Student: What is the target, and how does the starting design sit on it? The sequences are these.

Target: MNKVDARGYSCPEPVIMTQNAVKDGTPVEVLVDSMTPVKNISRYAANNKLSMEYSETPEGDYLITLK

Starting design: QVQLVESGGGLVQAGDSLRLSCAASGRTSGLLLMAWFRQAPGKEREFVAAIGILDGDTYYADSVRGRFTISKDNAKNTVNLRMNSLKSEDTAIYYCAASRILSVLRVRSPELYSYWGQGTQVTVSS

Structure prediction before any mutation:
Amino acid sequence: MNKVDARGYSCPEPVIMTQNAVKDGTPVEVLVDSMTPVKNISRYAANNKLSMEYSETPEGDYLITLK
Amino acid sequence: QVQLVESGGGLVQAGDSLRLSCAASGRTSGLLLMAWFRQAPGKEREFVAAIGILDGDTYYADSVRGRFTISKDNAKNTVNLRMNSLKSEDTAIYYCAASRILSVLRVRSPELYSYWGQGTQVTVSS
Repeated sequence: MNKVDARGYSCPEPVIMTQNAVKDGTPVEVLVDSMTPVKNISRYAANNKLSMEYSETPEGDYLITLK
Repeated sequence: QVQLVESGGGLVQAGDSLRLSCAASGRTSGLLLMAWFRQAPGKEREFVAAIGILDGDTYYADSVRGRFTISKDNAKNTVNLRMNSLKSEDTAIYYCAASRILSVLRVRSPELYSYWGQGTQVTVSS
């Protein structure tokens, strides 16, 4: 499973990091620290016909899964 | 863990408009799609419209495109369906549905949606 820790990065870096990981294959997990990259990654997923889920971690971060 | 409650159904004449609303409550964090499906007697549930919760992108069945509009109110976790130019073939029970999965390829499939309302009847007479 490709895992990406994109916390602490400003747009567009979390999306770029996600795109690069998806090139290596799905599923991909992405950890982000706000809803802004969640929203941007959801648009990327929709545009590329990937399935997406997300949830909030106990630490208040967000974990995204793309398949 | 998510409750969906539809409202706004009723009896109208062909050519009229109606507005349906769906309120989501409970553990709504993580929802990515909300949709309307409908089912006429003796038919399978069919997709009507969906909206992405985060990006607001909309999806419509061909049979309603240009006549129905789906919209969302993020502050209230409410999704609306404005139905214009109603026809007798629009008569059905309308169901609100929601999913924690965003999938454009499956947005029209009932199997994508884990949460369903009880439905609201729309009857369009000639």

Tutor: The target is a UPF0033 domain-containing protein from Mogibacterium. The binder is a nanobody, numbered sequentially along its chain and not by an antibody scheme. All the structures and outcomes here come from computation, with none measured experimentally.

All three binding loops take part. In CDR1, Leu32 rests on a target strand at Met52, Glu53 and Tyr54. In CDR2, Leu54 lies against the target's helical residues Met35, Val38 and Lys39, and Asp57 forms a salt bridge with target Arg43. In CDR3, Ile101 meets target Glu53, while Leu102 touches target Ser42 and makes a backbone-to-backbone hydrogen bond with target Met52. Binder Ser103, Val104 and Leu105 then contact target Ser51, Ala46 and Lys49, respectively.

Student: With that as the working design, what does Arg100Lys/Leu102Pro in CDR3 do?

Tutor: This design is predicted to bind far more weakly. Binder Arg100 only grazes target Met52 and Glu53, whereas Leu102 contributes both packing and a backbone bond. Proline lacks an amide hydrogen and restricts the backbone, so it could disrupt that pairing. However, the design cannot be placed reliably on the target, and the two effects cannot be separated.

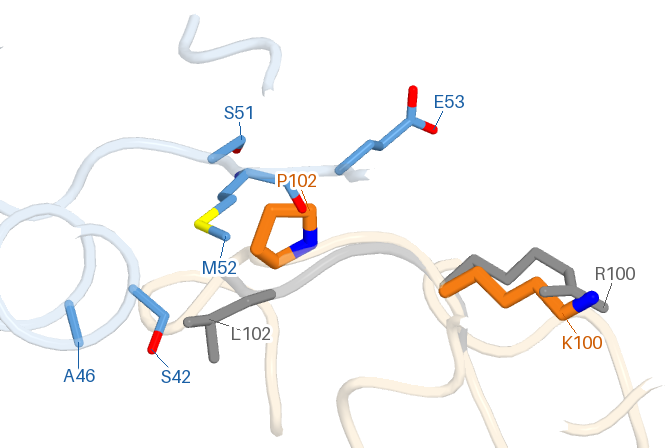
Arg100Lys/Leu102Pro is laid onto the earlier pose, with old side chains gray, new ones orange, and target Ser42, Ala46, Ser51, Met52 and Glu53 blue. Only one of the repeated predictions is pictured each time, with dashes for its possible hydrogen bonds; the discussion ignores those that don't recur across predictions.

Student: What about Leu102Tyr alone?

Tutor: It is predicted to bind more weakly. Leucine sits between the target's helix at Ser42 and its strand at Met52, and with tyrosine no dependable pose emerges. The larger, rigid ring may not fit that space.

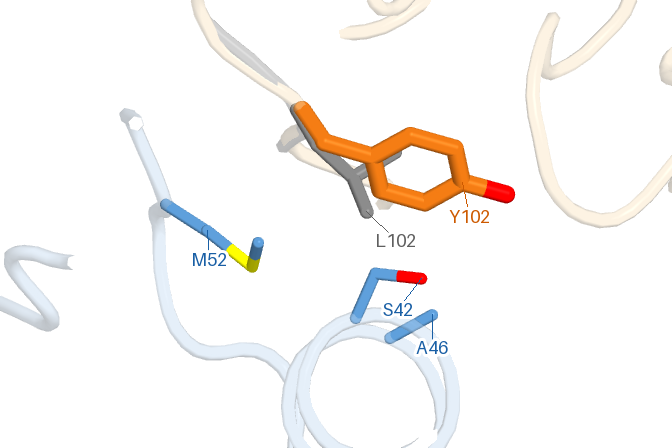
Leu102Tyr is overlaid on the earlier pose beside target Ser42, Ala46 and Met52.

Student: And Val104Arg, further along CDR3?

Tutor: The prediction is much weaker binding. Valine makes a compact nonpolar contact with target Ala46, on the helix. A long, charged arginine is plausibly a poor partner for that methyl group, although its placement is uncertain.

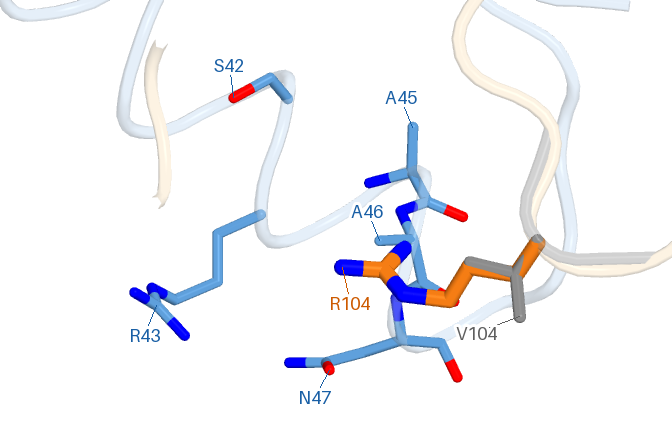
Val104Arg is overlaid on the earlier pose near target Ser42, Arg43, Ala45, Ala46 and Asn47.

Student: How does Arg100Trp fare?

Tutor: It is predicted to bind far more weakly. The arginine makes only glancing contact with target Met52 and Glu53, yet tryptophan leaves the complex without a trustworthy pose. Those contacts don't explain so large a loss. Arg100 might help shape CDR3 itself.

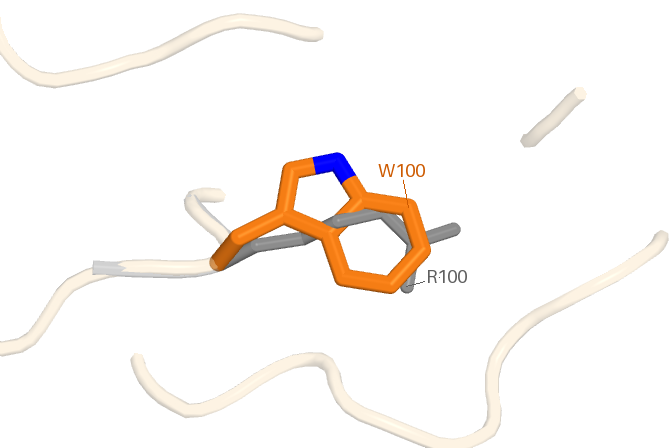
Arg100Trp is overlaid on the earlier pose, with no target residue near enough to draw.

Student: What happens with Leu32Gly/Arg106Gly, in CDR1 and CDR3?

Tutor: Weaker binding is predicted, so the starting sequence remains the working design. Glycine at binder position 32 gives up the packing against target Met52, Glu53 and Tyr54. Binder Leu54 also leaves target Met35, Val38 and Lys39 for Tyr54. Position 106 has no lasting contact before or after. The lost packing is a reasonable explanation, but either glycine could also loosen its loop.

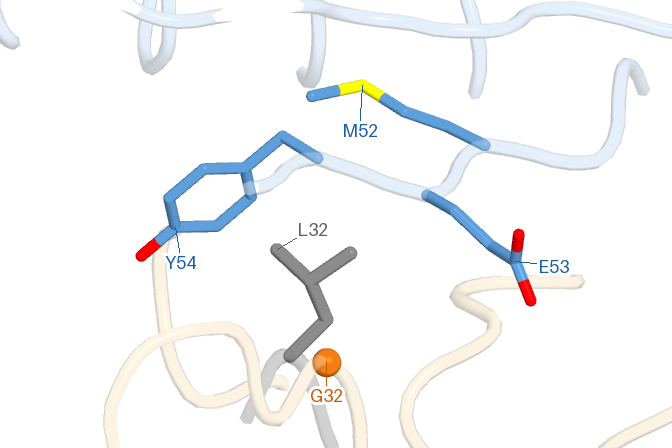
Leu32Gly is shown with target Met52, Glu53 and Tyr54.

Student: What does Leu102Val give?

Tutor: This design is predicted to bind more weakly. Leucine's contacts with target Ser42 and Met52 give way to an uncertain pose. Valine is still nonpolar, but it is shorter and branches next to the backbone. Taken with tyrosine, that suggests this position depends on leucine's particular shape.

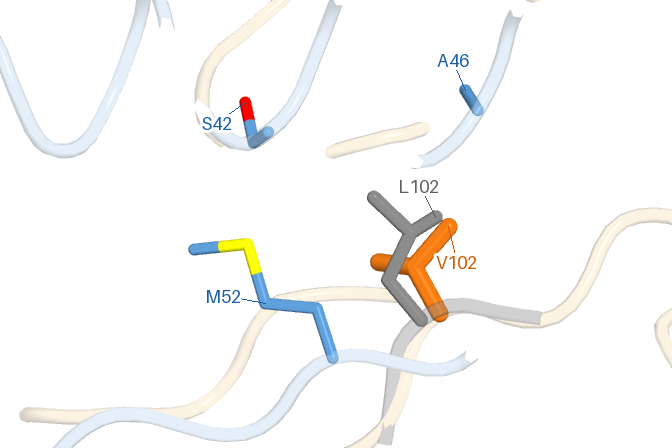
Leu102Val is overlaid on the earlier pose beside target Ser42, Ala46 and Met52.

Student: And next door, Ile101Trp?

Tutor: It is predicted to bind more tightly and becomes the working design. Isoleucine touches only target Glu53, while tryptophan spreads over Ser51, Met52, Glu53 and Lys67. Covering more of the strand surface with a broad ring probably helps, even though binder Leu54 loses contact with target Met35 and Val38.

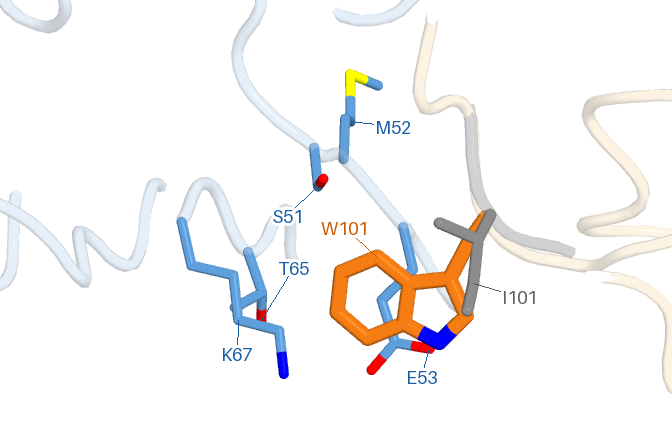
Ile101Trp is shown with target Ser51, Met52, Glu53, Thr65 and Lys67.

Student: From there, what about Gly30Thr/Trp101Asp?

Tutor: Tighter binding is predicted, and both substitutions are carried forward. In CDR1, Gly30 only brushes target Tyr54, whereas threonine packs against it, and binder Ser29 gains a backbone hydrogen bond to the same tyrosine. In CDR3, aspartate keeps only the contact with target Glu53, putting two negative charges close together. The CDR1 contacts may outweigh a cost at position 101, but this design isolates neither substitution.

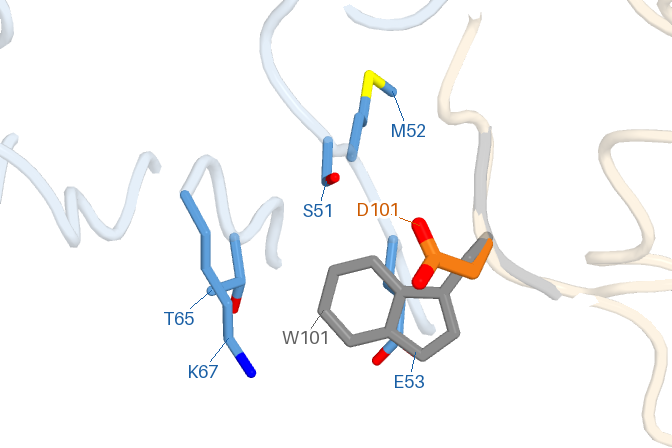
Trp101Asp is shown with target Ser51, Met52, Glu53, Thr65 and Lys67.

Student: How does Leu32Met/Ser103Thr compare?

Tutor: It is predicted to bind far more weakly. In the working design, Leu32 lies on target Met52 and Tyr54, and Ser103 both touches and hydrogen-bonds to target Ser51. With the substitutions, the binder has no reliable placement. Methionine's flexibility or threonine's extra methyl could disturb a close fit along the strand, and either or both may be responsible.

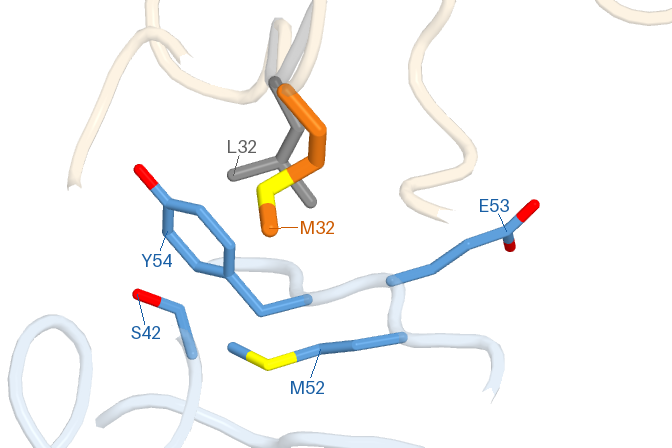
Leu32Met is shown with target Ser42, Met52, Glu53 and Tyr54.

Student: What does Asp55Thr do in CDR2?

Tutor: This one is predicted to bind more tightly, making it the new working design. Aspartate has no persistent target contact, but threonine settles against Ser42 and Arg43 on the target helix, with a backbone hydrogen bond to Arg43. Binder Leu54 picks up target Met35 and Ser42, and the salt bridge from binder Asp57 to Arg43, which has lapsed along the way, returns. A small neutral side chain seems to seat the whole loop better.

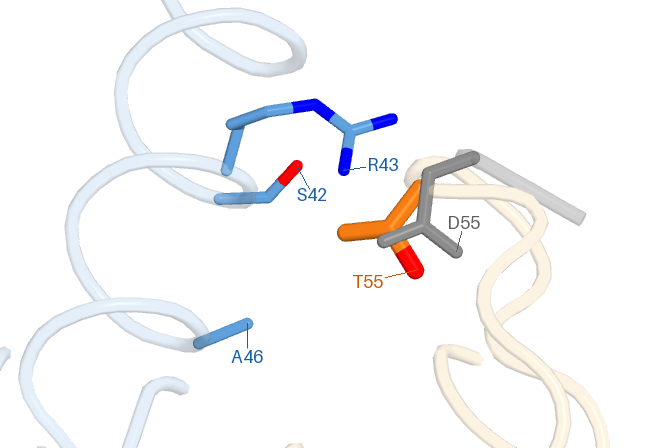
Asp55Thr is shown with target Ser42, Arg43 and Ala46.

Student: And Leu102Ile/Leu105Ile in CDR3?

Tutor: Predicted binding is much weaker. Binder Leu102 engages target Ser42 and Met52, and Leu105 leans on target Lys49, but the isoleucine design yields no convincing pose. Isoleucine branches next to the backbone as valine does, so trouble at position 102 would fit the earlier result. A contribution from position 105 remains possible.

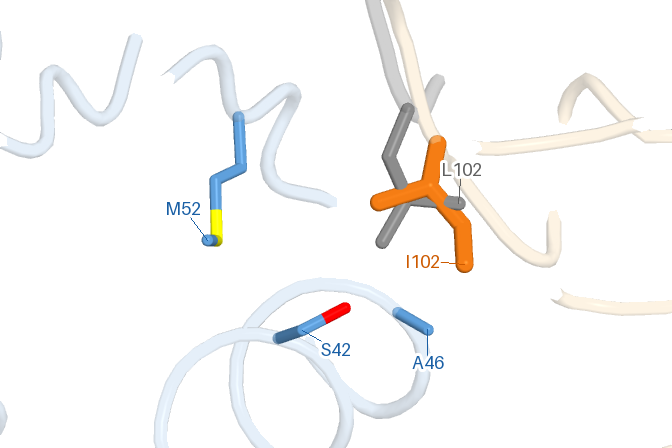
Leu102Ile is shown with target Ser42, Ala46 and Met52.

Student: What comes of Gly56Asp in CDR2?

Tutor: The design is predicted to bind more tightly, and Asp56 is kept. Neither residue holds a steady contact with the target, so direct contacts don't explain the gain. Aspartate might restrict the loop or complement the positive charge of the target helix, but that is conjecture.

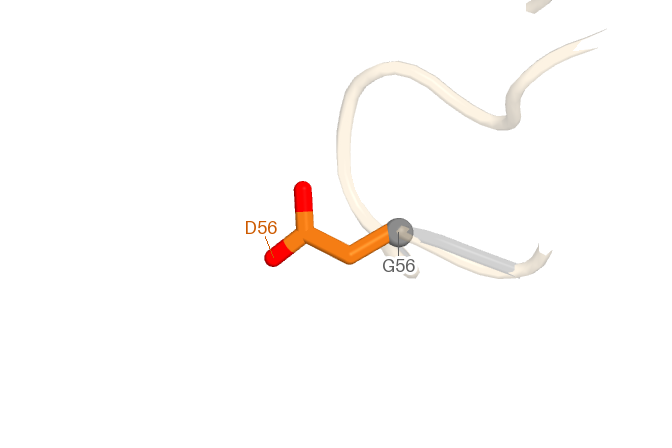
Gly56Asp is shown with no target residue close enough to draw.

Student: What about Asp101Ile, which restores the starting residue?

Tutor: It is predicted to bind more tightly and joins the working design. Isoleucine still packs against target Glu53, but without the like charge, so relief of repulsion is the likely reason. It also hints that Asp101 is a cost within the earlier pair: a favorable double substitution can hide an unfavorable member.

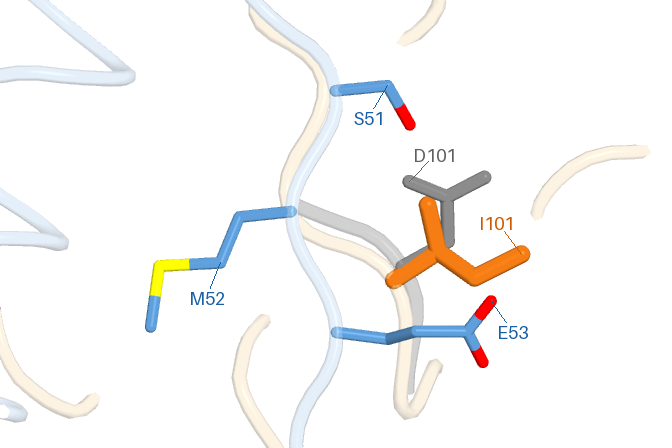
Asp101Ile is shown with target Ser51, Met52 and Glu53.

Student: How does Leu105Pro fare?

Tutor: Predicted binding is essentially unchanged, and the working design keeps leucine. Proline preserves the contact with Lys49 in a target loop, while binder Leu54 adds one with target Tyr54. This part of CDR3 apparently tolerates a smaller, more constrained nonpolar residue.

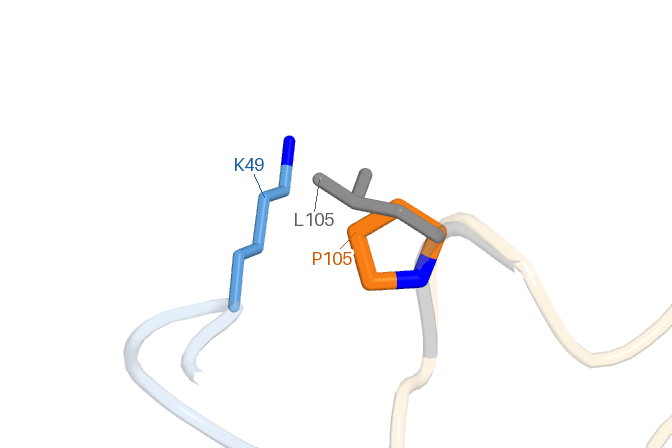
Leu105Pro is shown with target Lys49.

Student: And Thr55Gln/Val104Trp?

Tutor: That design is predicted to bind far more weakly. Glutamine still touches target Arg43, but loses threonine's backbone bond to it and the packing on Ser42. Tryptophan contacts target Lys49 in place of Ala46. Both new side chains may be too large to sit snugly on the helix, though their individual effects are unknown.

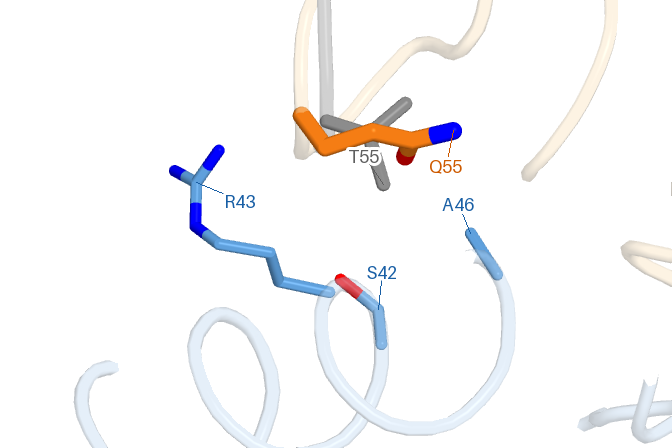
Thr55Gln is shown with target Ser42, Arg43 and Ala46.

Student: What does Ser29Met do in CDR1?

Tutor: It is predicted to bind about equally well, so serine stays. Both residues make the backbone hydrogen bond to target Tyr54, which probably explains why swapping the side chain matters little.

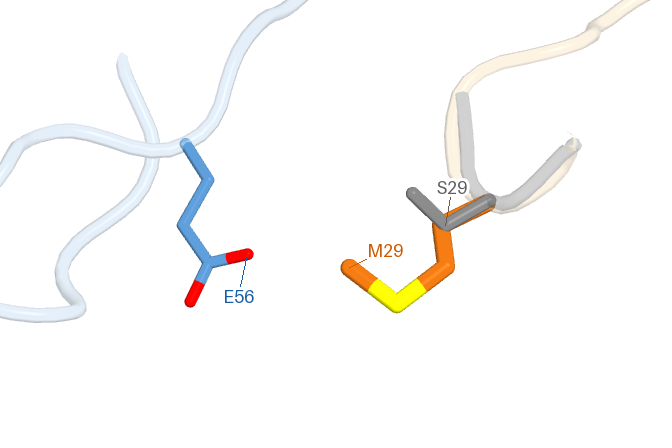
Ser29Met is shown with target Glu56.

Student: Which design is best overall?

Tutor: The one carrying Gly30Thr/Asp55Thr/Gly56Asp, with isoleucine back at position 101. It is predicted to bind far more tightly than the starting design, and its interface is modelled with confidence.

Its sequence is: QVQLVESGGGLVQAGDSLRLSCAASGRTSTLLLMAWFRQAPGKEREFVAAIGILTDDTYYADSVRGRFTISKDNAKNTVNLRMNSLKSEDTAIYYCAASRILSVLRVRSPELYSYWGQGTQVTVSS

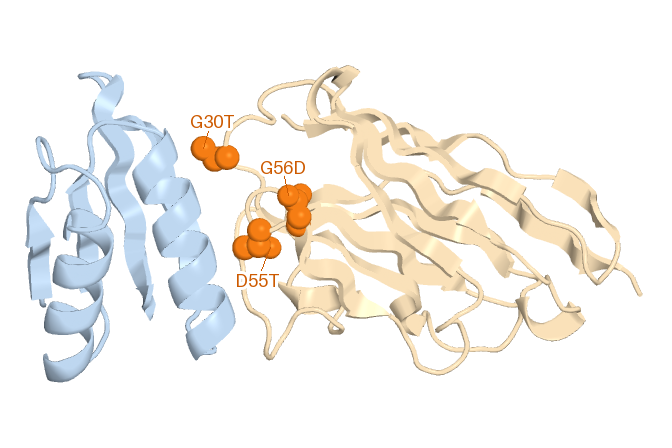
The whole final complex shows the target in pale blue and the binder in pale orange, with the Gly30Thr/Asp55Thr/Gly56Asp side chains as orange spheres.

Student: So what does this target want from a binder?

Tutor: The predictions favor close packing on both its helix and its strand, supported by backbone hydrogen bonds. Between the two, they favor leucine at binder position 102, touching target Ser42 and bonding to Met52. Along the strand, the best design places Thr30 and Leu32 against target Tyr54, though neither is varied alone. Binder position 101 prefers an uncharged, hydrophobic side chain beside target Glu53. Isoleucine beats aspartate there, and tryptophan beats isoleucine in the starting design but is untested in the final one.

On the helix, the favored binder has nonpolar Leu54, small neutral Thr55, compact Val104, and Asp57 paired with target Arg43. Asp56 helps without a clear contact, while position 29 tolerates methionine and position 105 proline.

The predictions argue against reshaping Leu102, putting large side chains at 104, placing a negative charge at 101, or swapping Arg100 for tryptophan. They also suggest caution with Leu32, Ser103 and a longer side chain at 55, where the evidence comes only from paired substitutions.